Researcher: The target is dromaiocalcin-1 from the emu, Dromaius novaehollandiae: LRPALQGVRASPCPKGWLDFRGNCYGYFRHELPWRKAQAWCRALRDGCHLASIHSAEEHRAIARFVSQCQRGEEEENVWIGLRQLVKLWAWSDGSKMRYSAWDDDEFTKGNYCAALEDSSGFLSWEDDSCGERNAFICKYAA

The starting design is a 74-residue minibinder: MTIEEKADQLIELLRGIVEEHPELTDDERIAHLEKAYDSLAEFAKKNGYSEKALKEHAADVISAFIKIVDAANR

This is the structural model for those sequences.
Amino acid sequence: LRPALQGVRASPCPKGWLDFRGNCYGYFRHELPWRKAQAWCRALRDGCHLASIHSAEEHRAIARFVSQCQRGEEEENVWIGLRQLVKLWAWSDGSKMRYSAWDDDEFTKGNYCAALEDSSGFLSWEDDSCGERNAFICKYAA
Amino acid sequence: MTIEEKADQLIELLRGIVEEHPELTDDERIAHLEKAYDSLAEFAKKNGYSEKALKEHAADVISAFIKIVDAANR
Repeated sequence: LRPALQGVRASPCPKGWLDFRGNCYGYFRHELPWRKAQAWCRALRDGCHLASIHSAEEHRAIARFVSQCQRGEEEENVWIGLRQLVKLWAWSDGSKMRYSAWDDDEFTKGNYCAALEDSSGFLSWEDDSCGERNAFICKYAA
Repeated sequence: MTIEEKADQLIELLRGIVEEHPELTDDERIAHLEKAYDSLAEFAKKNGYSEKALKEHAADVISAFIKIVDAANR
């Protein structure tokens, strides 16, 4: 009824989640294989997937957010929504890949998935076996 | 037939397979994607399309496949 005279406008994202340019991002400590982490995100709500990253600005926001969530004692990579299918990398939300941040040149075969690399401050991507257990970050459009 | 039309043909083939065979595992569905990719790659090679064009249209097939499977697993 009455607008607030003072106060920070509430984020449309859940508490503790990153709100960045119309998307909500949630960090989860559950160490899961990539496929199970993706399923976990999908179960949270419609349109939620392991996070895709489409710009350096989005990447830096996510990296800063994850660093804050881990608080420096975590030594583990963080799954993002990128996996290898038929020797091509593809985002699990179906969006087209235009931005990349691989740590080095990668040519891989088999069952590989991408994680934010802890040792880079989450500013580089590393391929890892999709069966490896990592924390993960979910994303949905607010 | 253009590479765009071939990709669209393969997408519809994959949709039919996933929809007509709900018993397929995700691994089995991926095997069909691999066959579709091989078909697109052979088409691109025989018709003089560049590797860039193949990758662009393969990405479209993969993106559509992901959405098809996501809908089926709902």

How does it sit?

Modeller: All structures and binding effects here are inferred by computation, not observed. The binder's second helix lays I30, L33, E34 and Y37 over target L85 and V86. From its third helix, I62 and I66 join that hydrophobic patch, with I62 also reaching target L88. Binder S63 hydrogen-bonds to the backbone of target G94, and K67 rests against that glycine. Binder D60 and D70 form salt bridges with target K96 and R42, respectively.

Researcher: Is L33M/D70W worth synthesizing for tighter binding?

Modeller: No, it is predicted to bind worse. Binder L33 originally touches target L85 and V86, and tryptophan cannot reproduce D70's salt bridge to target R42. The variant has no reliable placement, so its contacts are unknown and neither mutation can be singled out.

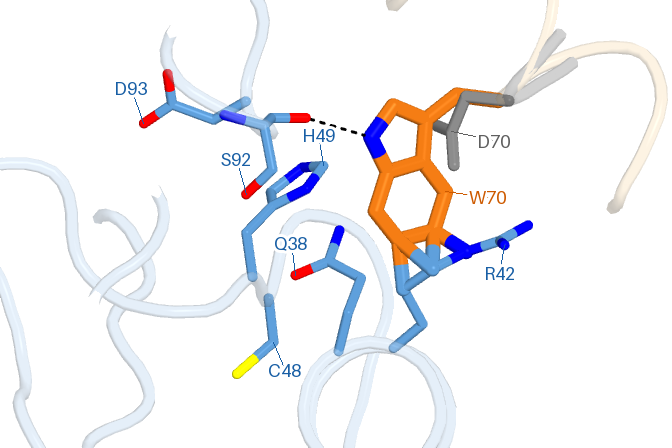
D70W near target Q38, R42 and H49, with the old side chain gray, the new one orange and target residues blue. Throughout, dashed lines are the polar contacts of just the one model drawn; the description keeps to bonds found in a majority of the models.

Researcher: Hypothetically, would D60L/K67H make binding worse or better?

Modeller: Worse, by prediction. Leucine removes the charge that pairs with target K96, while histidine replaces the lysine lying against target G94. Losing the salt bridge may matter, but no dependable complex emerges to show it.

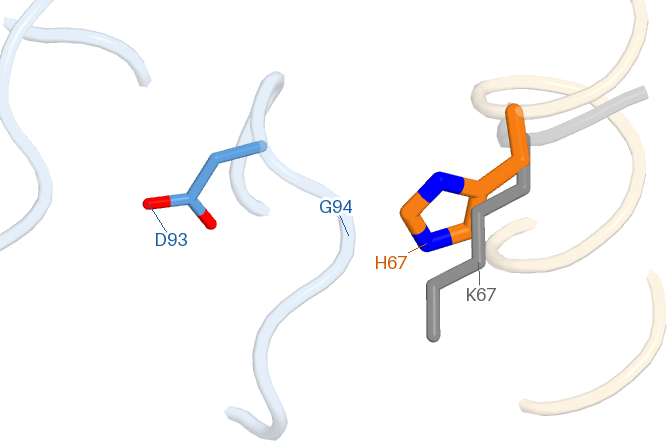
K67H beside target D93 and G94.

Researcher: My colleague thinks I66Y/D70W binds more poorly than the starting design. Is that true?

Modeller: The prediction agrees. Large rings replace the binder's contacts with target L85 and R42, and the binding arrangement becomes uncertain. Crowding along the third helix is one possible reason.

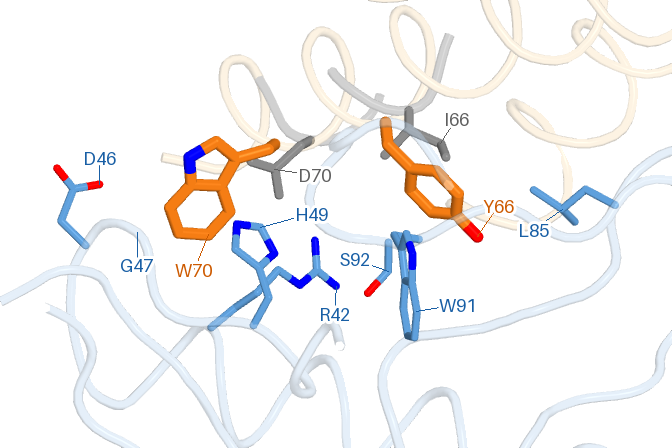
I66Y/D70W with target R42, H49, L85 and W91.

Researcher: If I30A/D70Y were made, would binding suffer?

Modeller: Yes, it is expected to. Alanine shortens a side chain touching target L85, and tyrosine removes the charge facing target R42. Either could contribute, and the variant cannot be placed with confidence.

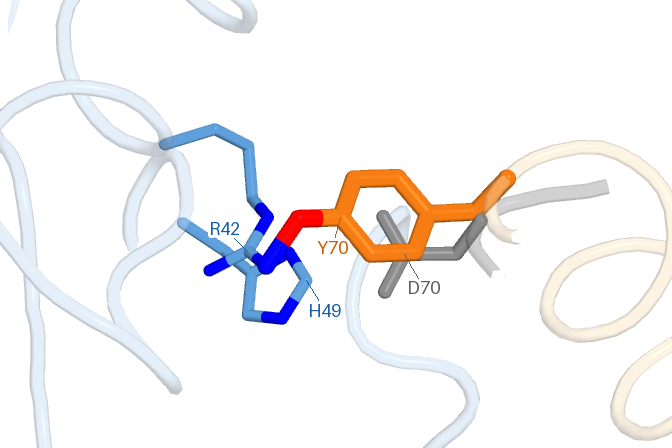
D70Y beside target R42 and H49.

Researcher: Claim: S63L/I66M and the starting design bind about equally. True or false?

Modeller: False; computed binding is worse. Leucine lacks the hydroxyl that serine can offer the backbone of target G94, and methionine brings a more flexible chain to the contact with target L85. No clear bound structure remains to separate their effects.

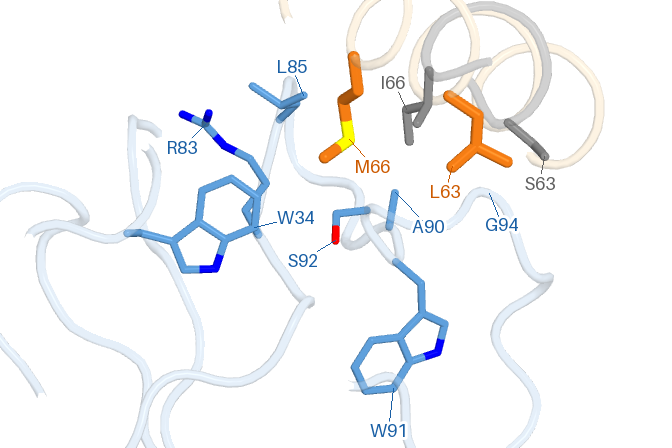
S63L/I66M among target L85, A90, S92 and G94.

Researcher: Does I30W/S63A make this a better binder?

Modeller: No, a worse one in the predictions, with no settled placement. Tryptophan may be too large where I30 meets target L85, or the binder may miss S63's hydrogen bond to target G94.

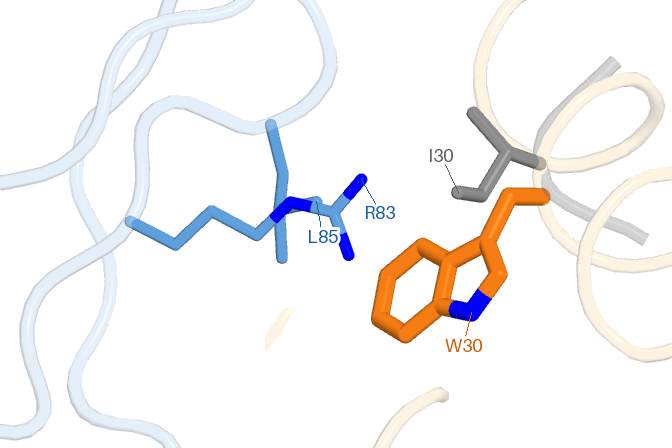
I30W beside target R83 and L85.

Researcher: Is K67H/D70L worth making for tighter binding?

Modeller: Probably not; predicted binding looks unchanged, so the starting design stays. Binder H67 keeps touching target G94 and adds a backbone hydrogen bond. L70 trades the salt bridge for contact with target H49 and D93. Binder K55 and F65 pick up target L88 and L85, respectively, while I30 and I66 leave L85. The bridge to target R42 therefore seems replaceable, at least in this combination.

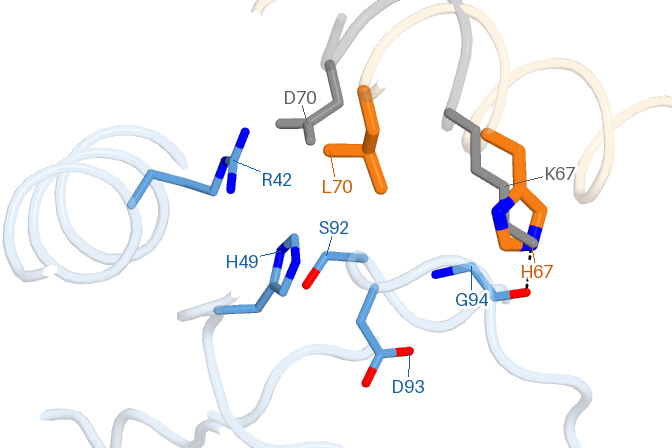
K67H/D70L with target R42, H49, D93 and G94.

Researcher: Would A58Y/I66V make binding worse or better?

Modeller: Better, as modelled, and this becomes the current lead. Binder A58 only grazes target L88, whereas Y58 lies against V86 and L88 and hydrogen-bonds to the V86 backbone. Position 66 shifts from target L85 to S92 and G94. Binder Y37, K55 and I62 also gain target K87, L88 and A90, respectively. Tyrosine plausibly suits a spot offering both hydrophobic side chains and exposed backbone, though the smaller valine may share the credit.

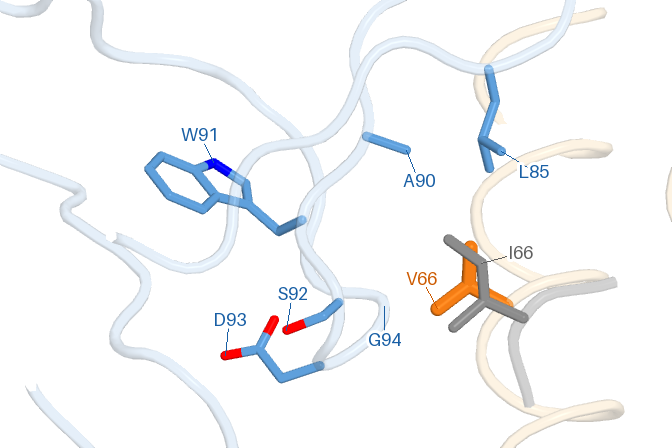
I66V among target L85, A90, S92 and G94.

Researcher: My colleague expects Y58F/V66I to bind more poorly than the current lead. Do you agree?

Modeller: Yes, that is the prediction. F58 still touches target V86 and L88 but, lacking a hydroxyl, loses the hydrogen bond. I66 exchanges target S92 for L85. Binder L33 also gains L85, while I62 loses target A90. The missing hydroxyl and the extra bulk at 66 could both cost something.

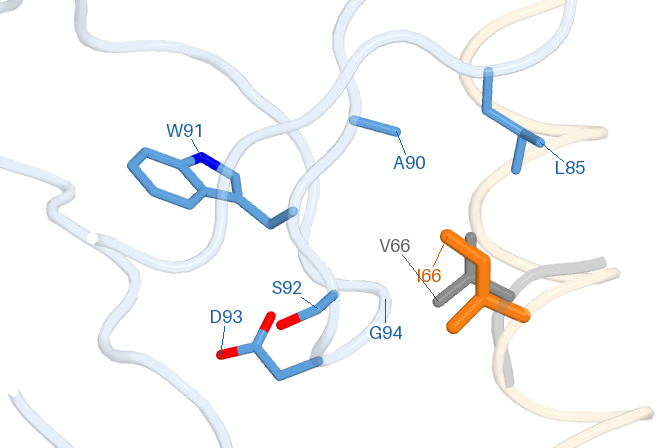
V66I with target L85, A90, S92 and G94.

Researcher: Would binding suffer with D26E/F43H?

Modeller: No, it is predicted to improve, and both mutations join the current lead. Binder D26 merely touches target R35, whereas E26 forms salt bridges with both R35 and R83. An extra methylene probably brings the carboxylate within reach. Binder position 43 has no consistent target contact before or after, so E26 is the likelier contributor, though its effect is not isolated.

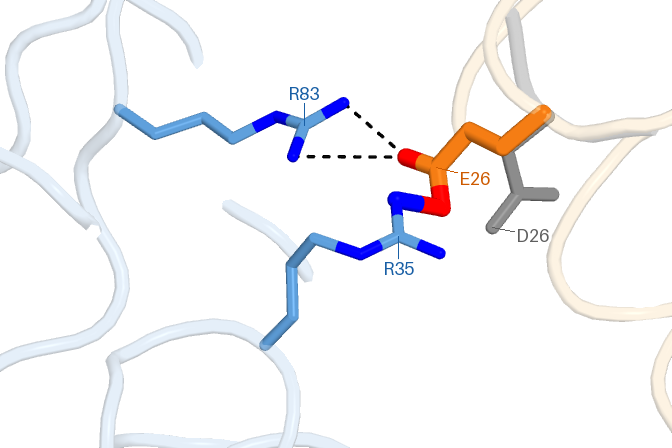
D26E beside target R35 and R83.

Researcher: True or false: I62L/K67Q and the current lead bind about equally?

Modeller: False, narrowly; predicted binding is slightly better, and both mutations carry forward. L62 touches target L85, L88 and A90 just as isoleucine does. Q67 stays against target G94 and adds a hydrogen bond to its backbone, a natural partner for an amide. That bond or a subtly better leucine fit could explain the gain.

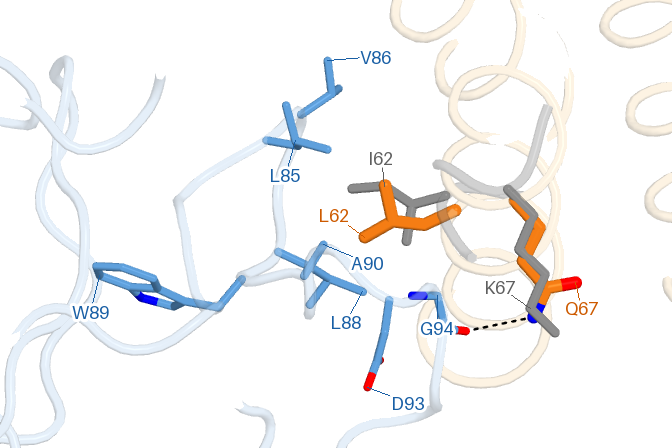
I62L/K67Q with target L85, L88, A90 and G94.

Researcher: Does L33W/V66Y improve the binder?

Modeller: No, modelled binding is far worse, with no trustworthy arrangement. In the current lead, L33 touches target V86 and V66 sits against target S92 and G94. Both sites may lack room for an aromatic ring, consistent with the earlier Y66 variant.

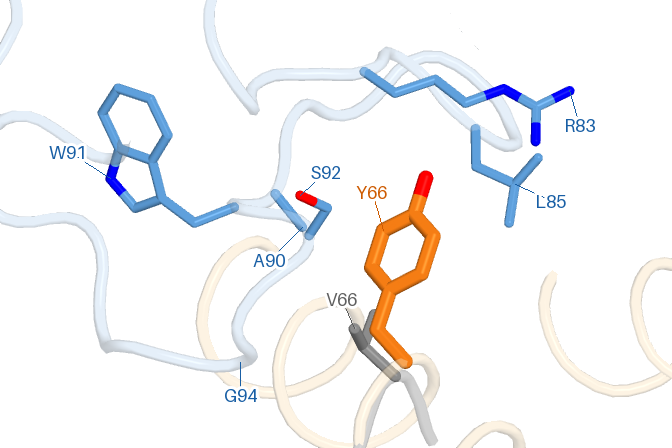
V66Y among target L85, W91, S92 and G94.

Researcher: Is L62I/D70Y worth synthesizing if I want tighter binding?

Modeller: No, it is predicted to bind far worse, and its placement is unresolved. Binder D70 pairs with target R42 and hydrogen-bonds to H49 in the current lead. Isoleucine at 62 covers target L85, L88 and A90 in earlier leads, as leucine does now, so suspicion falls mainly on the bulky, uncharged tyrosine.

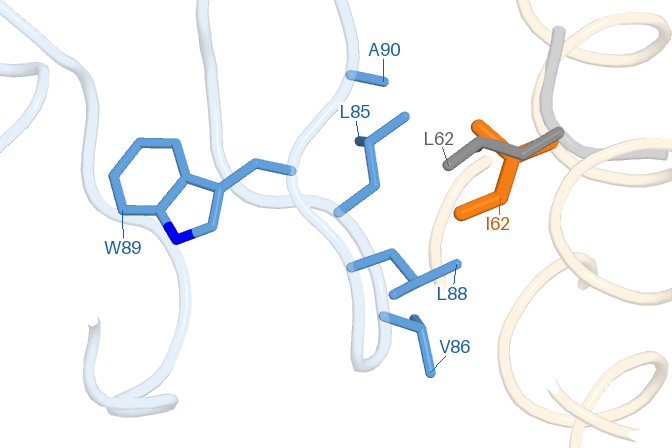
L62I beside target L85, L88 and A90.

Researcher: Hypothetically, would Y58F/V66I be worse or better on this newer lead?

Modeller: Far worse, by prediction. F58 again keeps its packing but loses the hydrogen bond to target V86. I66 adds target L85 while retaining S92 and G94. Elsewhere, binder E26 loses its bridge to target R35, K55 leaves target L88, and Q67 no longer nestles against target G94. These scattered losses suggest that the binder seats differently.

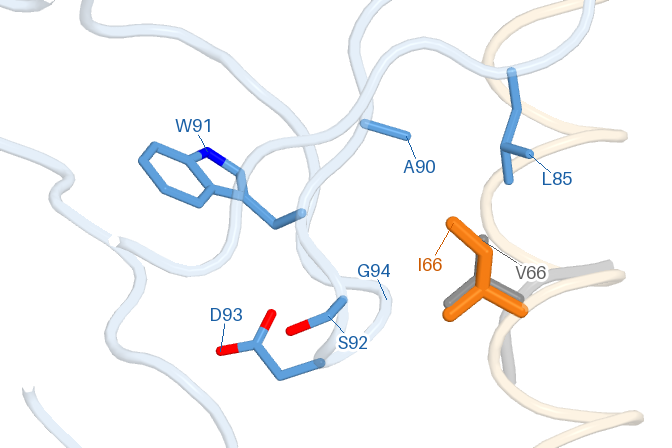
V66I among target L85, S92, D93 and G94.

Researcher: Is my colleague right that Y37Q/D70W binds more poorly than the current lead?

Modeller: Yes, computed binding is much poorer, with no convincing complex. Glutamine removes the ring lying on target V86 and K87, and tryptophan replaces the carboxylate engaging target R42 and H49. Every variant with an aromatic residue at 70 so far fares badly, though each carries a second mutation.

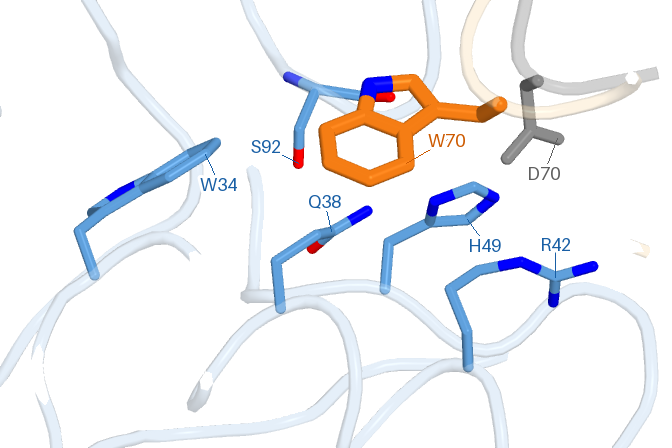
D70W near target W34, Q38, R42 and H49.

Researcher: If E34M/A59M were made, would binding suffer?

Modeller: No, it is expected to hold steady, so the current lead stays. M34 touches target V86 as glutamate does. A59 skims target L88, and M59 only brushes L88, K96, M97 and R98. Binder S63 gains contact with target K96, Q67 loses its hydrogen bond to target G94, and R74 escapes the like charge of target R42. These changes may cancel.

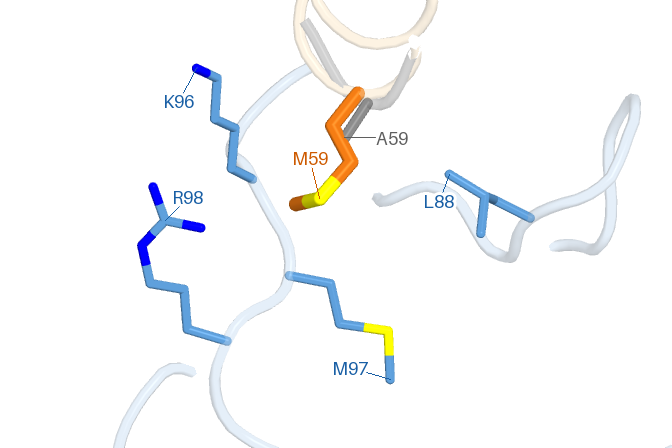
A59M with target L88, K96, M97 and R98.

Researcher: Does E26D/Y58F make it a better binder?

Modeller: No, a far worse one in the predictions, lacking a reliable placement. It shortens the side chain bridging target R35 and R83 and removes the hydroxyl bonding to target V86. Weakening both anchors is a plausible cause, but an incomplete one, since an earlier variant carrying D26 and F58 still finds a defined position.

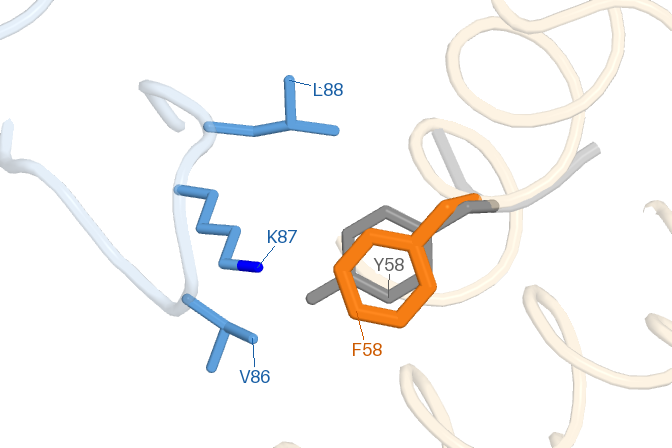
Y58F beside target V86, K87 and L88.

Researcher: Which design is best overall?

Modeller: The one carrying D26E/F43H/A58Y/I62L/I66V/K67Q: MTIEEKADQLIELLRGIVEEHPELTEDERIAHLEKAYDSLAEHAKKNGYSEKALKEHYADVLSAFVQIVDAANR

It is predicted to bind far better than the start, with moderate confidence in its interface.

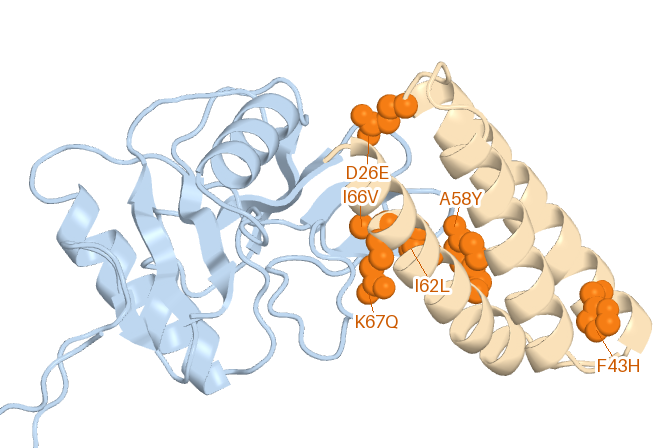
The final complex, with the target pale blue, the binder pale orange and side chains that differ from the start as orange spheres.

Researcher: What does this target want from a binder?

Modeller: The predictions favor covering target L85, V86, L88 and A90 with mostly hydrophobic side chains: binder I30, L33, Y37, Y58 and leucine or isoleucine at 62. They prefer tyrosine at 58, whose hydroxyl can reach the target V86 backbone, together with a small valine at 66.

Around that patch, they favor polar groups with suitable reach. Binder E26 spans target R35 and R83, while S63 and Q67 bond to the backbone of target G94. Binder D60, D70 and R74 pair with target K96, R42 and D46, respectively, although leucine at 70 is tolerated alongside H67. Methionines at binder 34 and 59 bring no apparent gain.

The predictions disfavor large aromatics at binder 66 and 70, possibly also at 30 and 33, and variants lacking the hydroxyl at 58 or 63. Because the mutations come in pairs, each preference at a single position remains an inference.